Target, a NIL domain-containing protein from Cyanophyceae: MTIDTRPITKDVKIRIPEDLHDEPVISQLISQYGVVVNIVSASLGAHAGSGWFHLNLTGNAAQIQTAIAYLNDLDIEIWEDHHDPNTAL

Starting design, an 86-residue minibinder: GKEEIIKAVKLVFGNYFNSFLSQFEDRLDDEEAEEIKKEYEEFIEDVFEKIRNSDLSEDDLEEFANEQIKKFIERFNELMRVLLSR

In silico complex, binder last:
């Protein structure tokens, strides 16, 4: 099996809910999963106390996969293609 | 209300700034890091003070907060581009 180590960039939008205010979500993507994160934009979320983030995640395919698994384990909403929420993972 | 907007602004700014430090702290000498942390702290405290003292409607206050988030991100994304180029 050939491991592709080339960095790729994946666009995602996430909503971090208020109950994760003690979780350093975006820093964890960087420090624990080795992903470079560019926060393209952010805004207040539709639910009070939450925030929406438009992120560029840069890393190899395995790093991106494990970073997304972490977000899913936290039940964070992820929109990768912005057309169909069922295509997230 | 104001407290929920402040919570969301704290969440956004905190996640942004902590991610910035995680990626760029080692590219900064101590004086640069101190000035950047001071700029961050002054910016967010100014935003919170304006929110607390505002007579704006909740919708207008959310718009104000989103404008401040946009300014903050644009400012620090520009700083990141400078740091990556040197």
């Amino acid at each position: 099996m050939t491991i592709d180590t080339r960095p790729i960039t994946k666009d995602v939008k996430i909503r971090i809910p208020e109950d994760l205010h003690d979780e350093p979500v975006i820093s964890q993507l960087i420090s624990q999963y080795g992903v470079v994160v560019n926060i393209v934009s952010a805004s207040l979320g539709a639910h009070a106390g939450s925030g929406w983030f438009h992120l560029n995640l840069t890393g190899n395919a395995a790093q991106i996969q494990t970073a997304i698994a972490y977000l899913n384990d936290l039940d964070i909403e992820i929109w990768e293609d912005h057309h169909d929420p069922n295509t997230a993972l | 209300g104001k407290e929920e907007i402040i919570k969301a602004v704290k969440l956004v700014f905190g996640n942004y700034f902590n991610s910035f430090l995680s990626q760029f702290e080692d590219r900064l000498d101590d004086e640069e890091a101190e000035e950047i942390k001071k700029e961050y702290e002054e910016f967010i405290e100014d935003v919170f003070e304006k929110i607390r003292n505002s007579d704006l409607s909740e919708d207008d206050l959310e718009e104000f907060a989103n404008e401040q988030i946009k300014k903050f991100i644009e400012r620090f994304n520009e700083l990141m581009r400078v740091l990556l180029s040197r």

The binder's first helix lies against target residues including I16, I26, I30 and F53, while its third helix follows the target strand from I39 to L44. Every structure and binding outcome here is computed, not measured. Each round makes one or more swaps in the best binder so far, called the reference.

Round 1. If you try K7→R, S19→A and R81→A together, what outcome for binding would you anticipate?

Result: A predicted improvement, and this becomes the reference. K7 only grazes target G49, whereas R7 forms a salt bridge with target E18. A19 still rests on target I26 but lacks serine's backbone hydrogen bond to target S27. Position 81 has no stable target contact either way. This round cannot assign credit among the three.

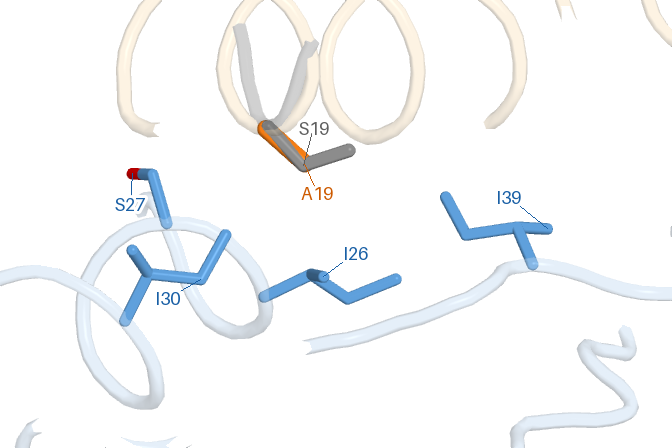
Binder S19→A, with the old side chain gray, the new one orange, and target I26, S27, I30 and I39 blue. These views use one predicted model apiece and draw its polar contacts as dashes; only those that persist from model to model count as bonds in the text.

Round 2. Is A8→G expected to increase affinity for the target?

Result: Yes, an increase is expected, and G8 joins the reference. In the first helix, alanine presses on target G49; glycine just skims target L44, G49 and S50. Although glycine usually destabilizes helices, losing the methyl group may let this one sit more comfortably against the target loop.

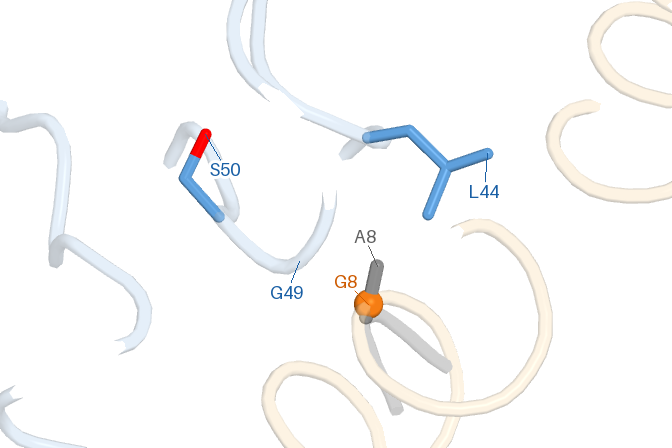
Binder A8→G beside target L44, G49 and S50.

Round 3. In your view, does I69→L make the modelled binder stick better?

Result: No, predicted binding gets worse, so I69 stays. In the third helix, isoleucine covers target A42, S43 and L44. Leucine misses L44, and binder N77 loses its hydrogen bond to the target I39 backbone. The two side chains are equal in size, so branching probably matters against this strand.

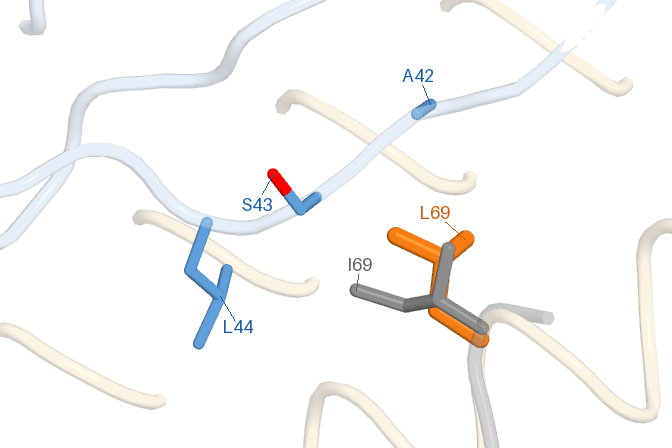
Binder I69→L beside target A42, S43 and L44.

Round 4. Can you tell whether N15→I, A19→L and E62→N together improve predicted affinity?

Result: No, predicted affinity drops sharply, and the reference stands. Position 15 gains contact with target I16 but gives up its hydrogen bond to the target I26 backbone. L19 reaches beyond target I26 to I30, V37 and I39, while N62 scarcely meets target L44. Binder L11, S22 and Q23 lose their packing against target F53, I30 and V37, respectively. Both the missing bond and crowding by leucine are plausible causes.

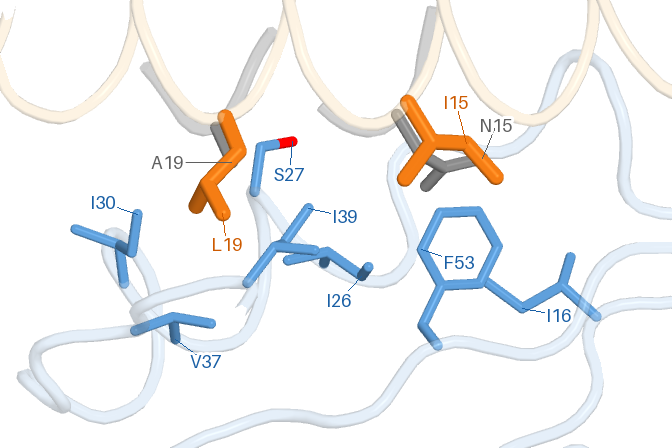
Binder N15→I and A19→L among target I16, I26, I30, V37, I39 and F53.

Round 5. What would you anticipate for binding if you try E62→F?

Result: Essentially no predicted change, and E62 remains. Glutamate and phenylalanine both lean on target L44 from the third helix, so an aromatic ring seems to add little there.

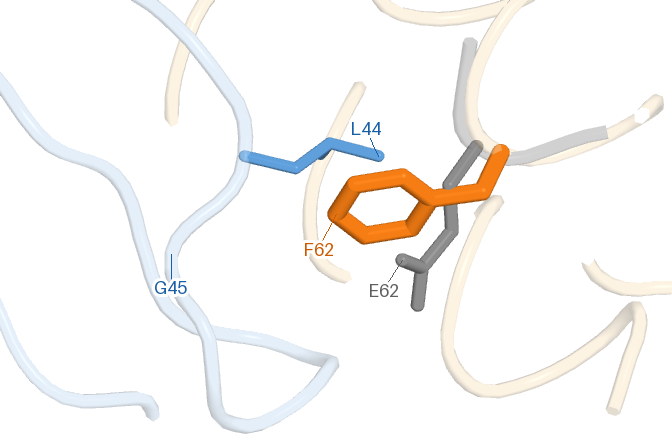
Binder E62→F near target L44 and G45.

Round 6. Is E4→H expected to raise affinity?

Result: No; no real change is expected, and E4 is kept. Early in the first helix, glutamate rests against target A48, while histidine only brushes target E18, A48 and G49. That packing appears to contribute little.

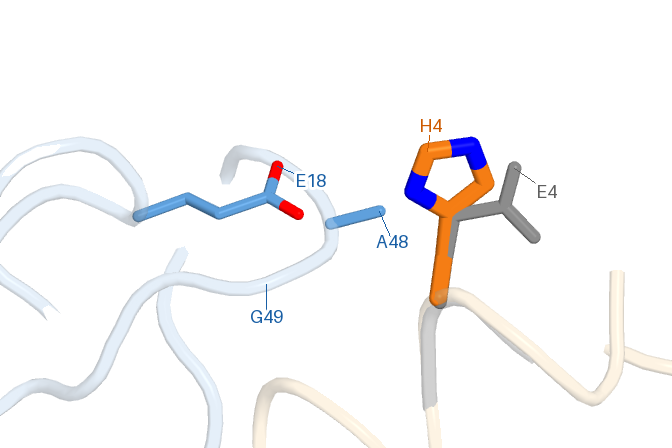
Binder E4→H near target E18, A48 and G49.

Round 7. Would you say N18→L, Q23→M and N66→Q make the modelled binder stick better?

Result: No, they worsen predicted binding and are dropped. Binder position 18 stays at the fringe, near target S27. M23 keeps target I30 but loses both the packing and the backbone hydrogen bond at target V37. Q66, still an amide, preserves the bond to the target L44 backbone. Binder L11, N15 and E62 also lose some packing. Losing the hold on V37 may contribute, but no swap is isolated.

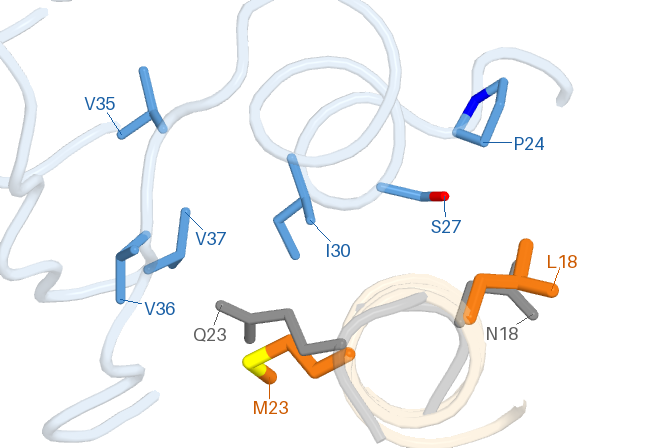
Binder Q23→M and N18→L near target P24, S27, I30 and V37.

Round 8. Can you tell whether Q23→Y improves predicted affinity?

Result: No, predicted affinity drops, so Q23 stays. From the first helix, tyrosine retains contact with target I30 and a hydrogen bond to the target V37 backbone, but lies against V36 instead of V37. The bond alone seems insufficient; glutamine's slender shape may matter too.

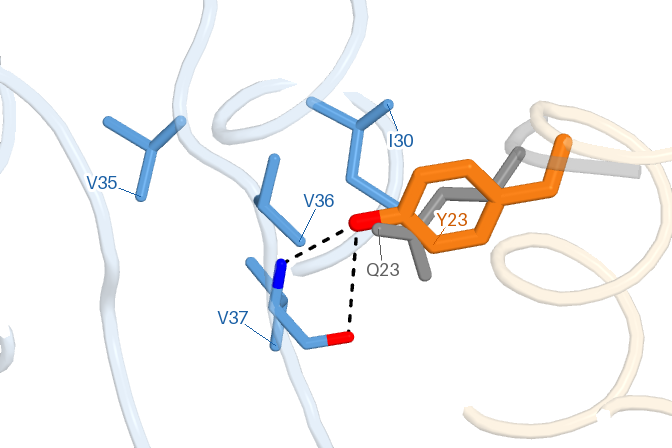
Binder Q23→Y beside target I30, V35, V36 and V37.

Round 9. If you try Y16→F, what binding outcome would you expect?

Result: Essentially no change is predicted, and Y16 remains. Either ring at this first-helix position sits on target I39, suggesting that the hydroxyl is dispensable. Binder N77 loses its bond to the I39 backbone without evident cost, so that loss alone is unlikely to explain round 3.

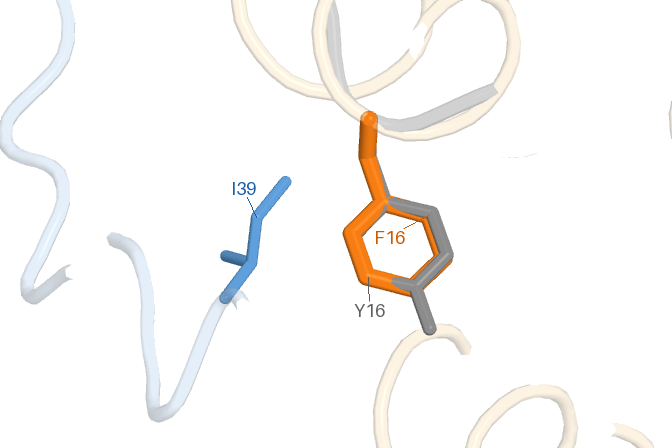
Binder Y16→F beside target I39.

Round 10. Is R7→N expected to increase affinity?

Result: No; it is expected to stay about the same, and R7 is retained. The shorter, neutral asparagine gives up the salt bridge to target E18 and hardly reaches E18 or G49. That charge pair may be worth little, as is common where water competes for the charges.

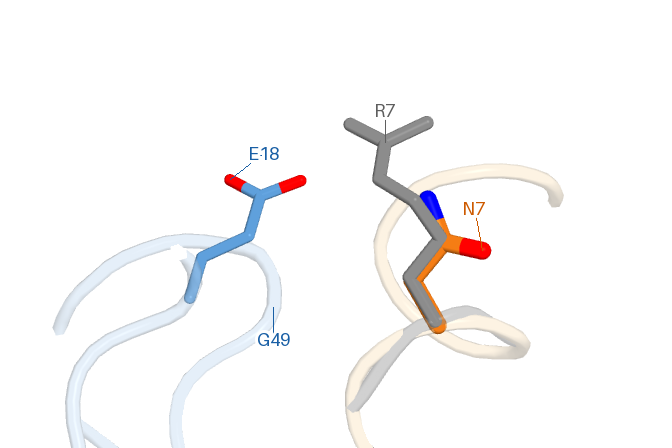
Binder R7→N near target E18 and G49.

Round 11. What is your view: does N15→V make the modelled binder stick better?

Result: No, it weakens predicted binding, so N15 stays. Valine keeps contact with target I26 and F53 and adds I16, while binder S22 gains target S27. However, its side chain cannot replace asparagine's hydrogen bond to the I26 backbone. Even among hydrophobic neighbours, this first-helix position seems to need a polar group, consistent with round 4.

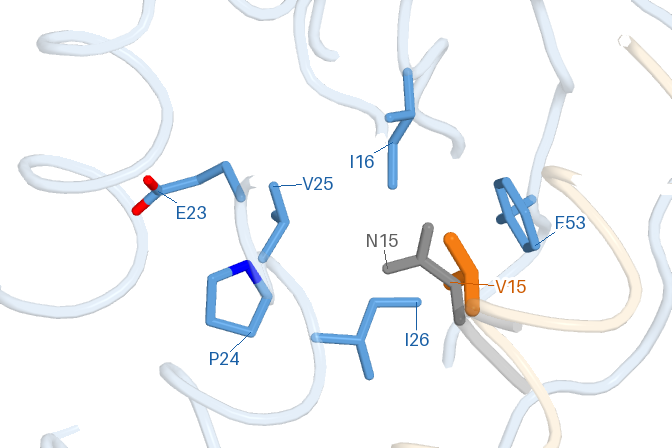
Binder N15→V among target I16, P24, V25, I26 and F53.

Round 12. Could you say whether N66→L improves predicted affinity?

Result: No, predicted affinity falls steeply, and N66 is kept. Leucine still lies against target S43 and L44, but the hydrogen bond to the L44 backbone disappears. Along the third helix, binder E62 loses its packing on target L44, I69 its packing on target S43, and N77 its bond to target I39. Asparagine plausibly aligns this helix with the strand.

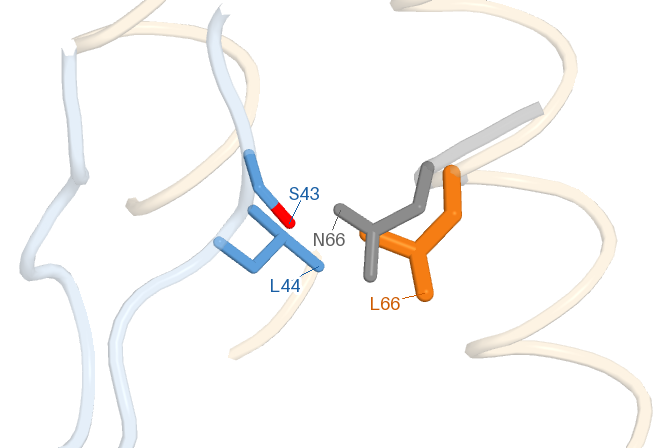
Binder N66→L beside target S43 and L44.

Round 13. What outcome for binding would you anticipate from R7→A?

Result: Essentially no predicted change, leaving the reference as it is. Alanine trades the salt bridge for glancing contact with target E18 and G49. Like round 10, this suggests that the salt bridge is not the source of the gain in round 1.

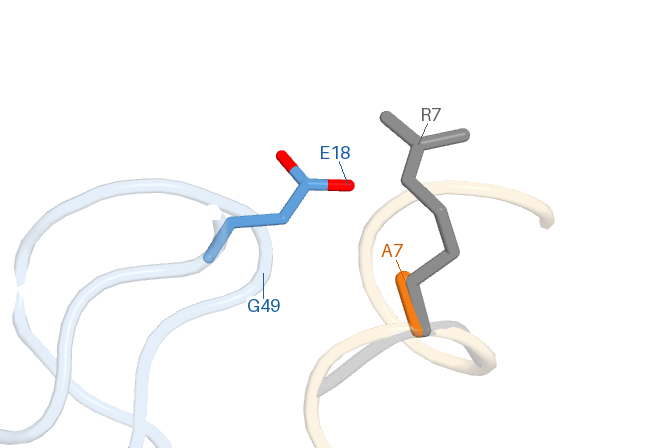
Binder R7→A near target E18 and G49.

Round 14. Is G8→N expected to raise affinity?

Result: No; a decrease is expected, so G8 stays. Where glycine makes only faint contact, asparagine presses on target G49 and S50 and hydrogen-bonds to the S50 backbone. Binder V9 gains target L44 as binder E62 loses it, and binder E4 comes near the like-charged target E18. The added bulk may shift the binder enough to outweigh the new bond.

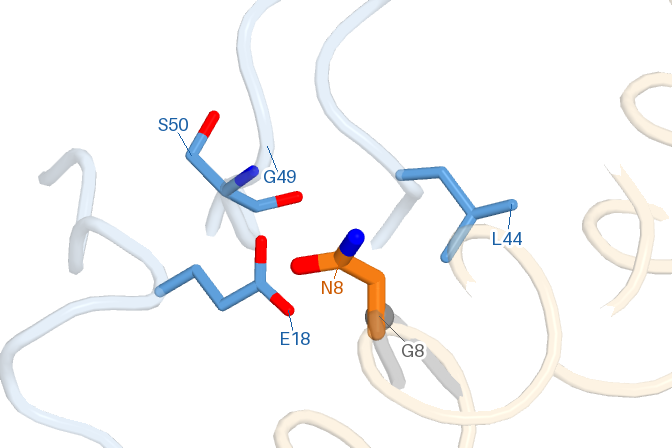
Binder G8→N near target E18, L44, G49 and S50.

Round 15. Do you think G8→A, S22→A and I73→K make the modelled binder stick better?

Result: No, predicted binding worsens, and none is carried forward. A8 again presses on target G49, and A22 meets target S27 as well as I30. K73 leaves target S41 and A42 for V40, bonding to its backbone. Binder A65 replaces N66 in packing against target L44, and binder N77 loses its bond. Round 2 makes A8 a suspect, but the other swaps' effects are unresolved.

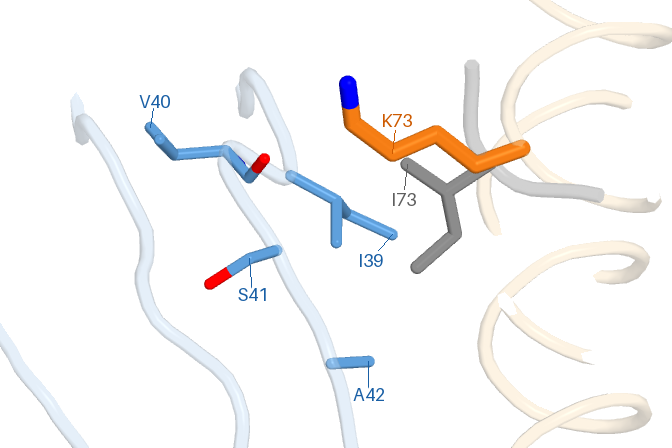
Binder I73→K beside target I39, V40, S41 and A42.

Round 16. Can you tell whether G8→M, L11→I and Q23→F improve predicted affinity?

Result: No, predicted affinity drops greatly, and the reference holds. M8 spreads over target E18 and A48 to S50. Position 11 keeps target H21 but loses I16 and F53, and F23 makes no lasting target contact. Binder V9 gains target L44 and binder E62 bonds to the target A48 backbone, but binder E4 nears the like-charged target E18, and binder R7, I69 and N77 lose contacts. The binder appears to shift broadly, and no single swap can be blamed.

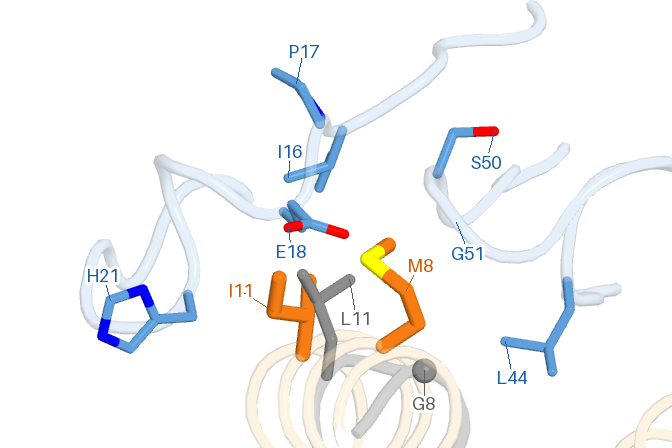
Binder L11→I and G8→M among target I16, E18, H21, L44 and S50.

The best design overall comes from round 2, carries K7→R, A8→G, S19→A and R81→A, and has a confidently modelled interface predicted to bind better than the start: GKEEIIRGVKLVFGNYFNAFLSQFEDRLDDEEAEEIKKEYEEFIEDVFEKIRNSDLSEDDLEEFANEQIKKFIERFNELMAVLLSR

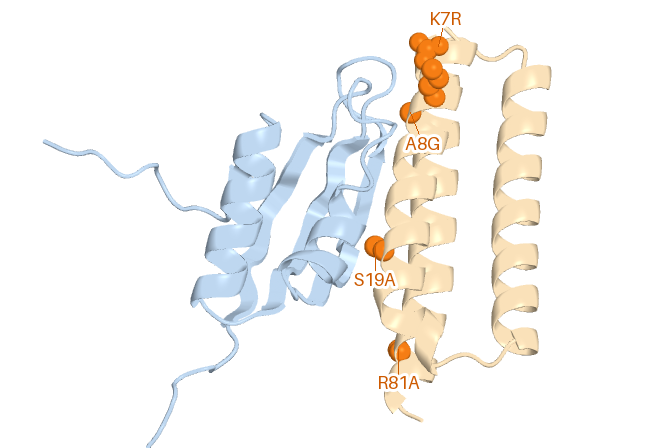
The final complex, with the target pale blue, the binder pale orange, and side chains that differ from the start as orange spheres.

Against this target, the predictions favor a binder whose amide side chains hydrogen-bond to the target backbone: N15 to target I26, Q23 to target V37 and N66 to target L44. Hydrophobic packing surrounds them, with binder L11 and V12 on target F53, an aromatic ring at 16 on target I39, and binder I69 and I73 along target S41 to L44. Isoleucine is preferred to leucine at 69, and glycine is favored at 8, facing the target loop. Alanine is accommodated at 19, though it is never tested alone.

Binder positions 4, 7 and 62 tolerate the single swaps tried, without predicted gain. The predictions argue against adding bulk at 8 or replacing the amides at 15, 23 and 66 with hydrophobic or aromatic side chains, even when the replacement makes new contacts.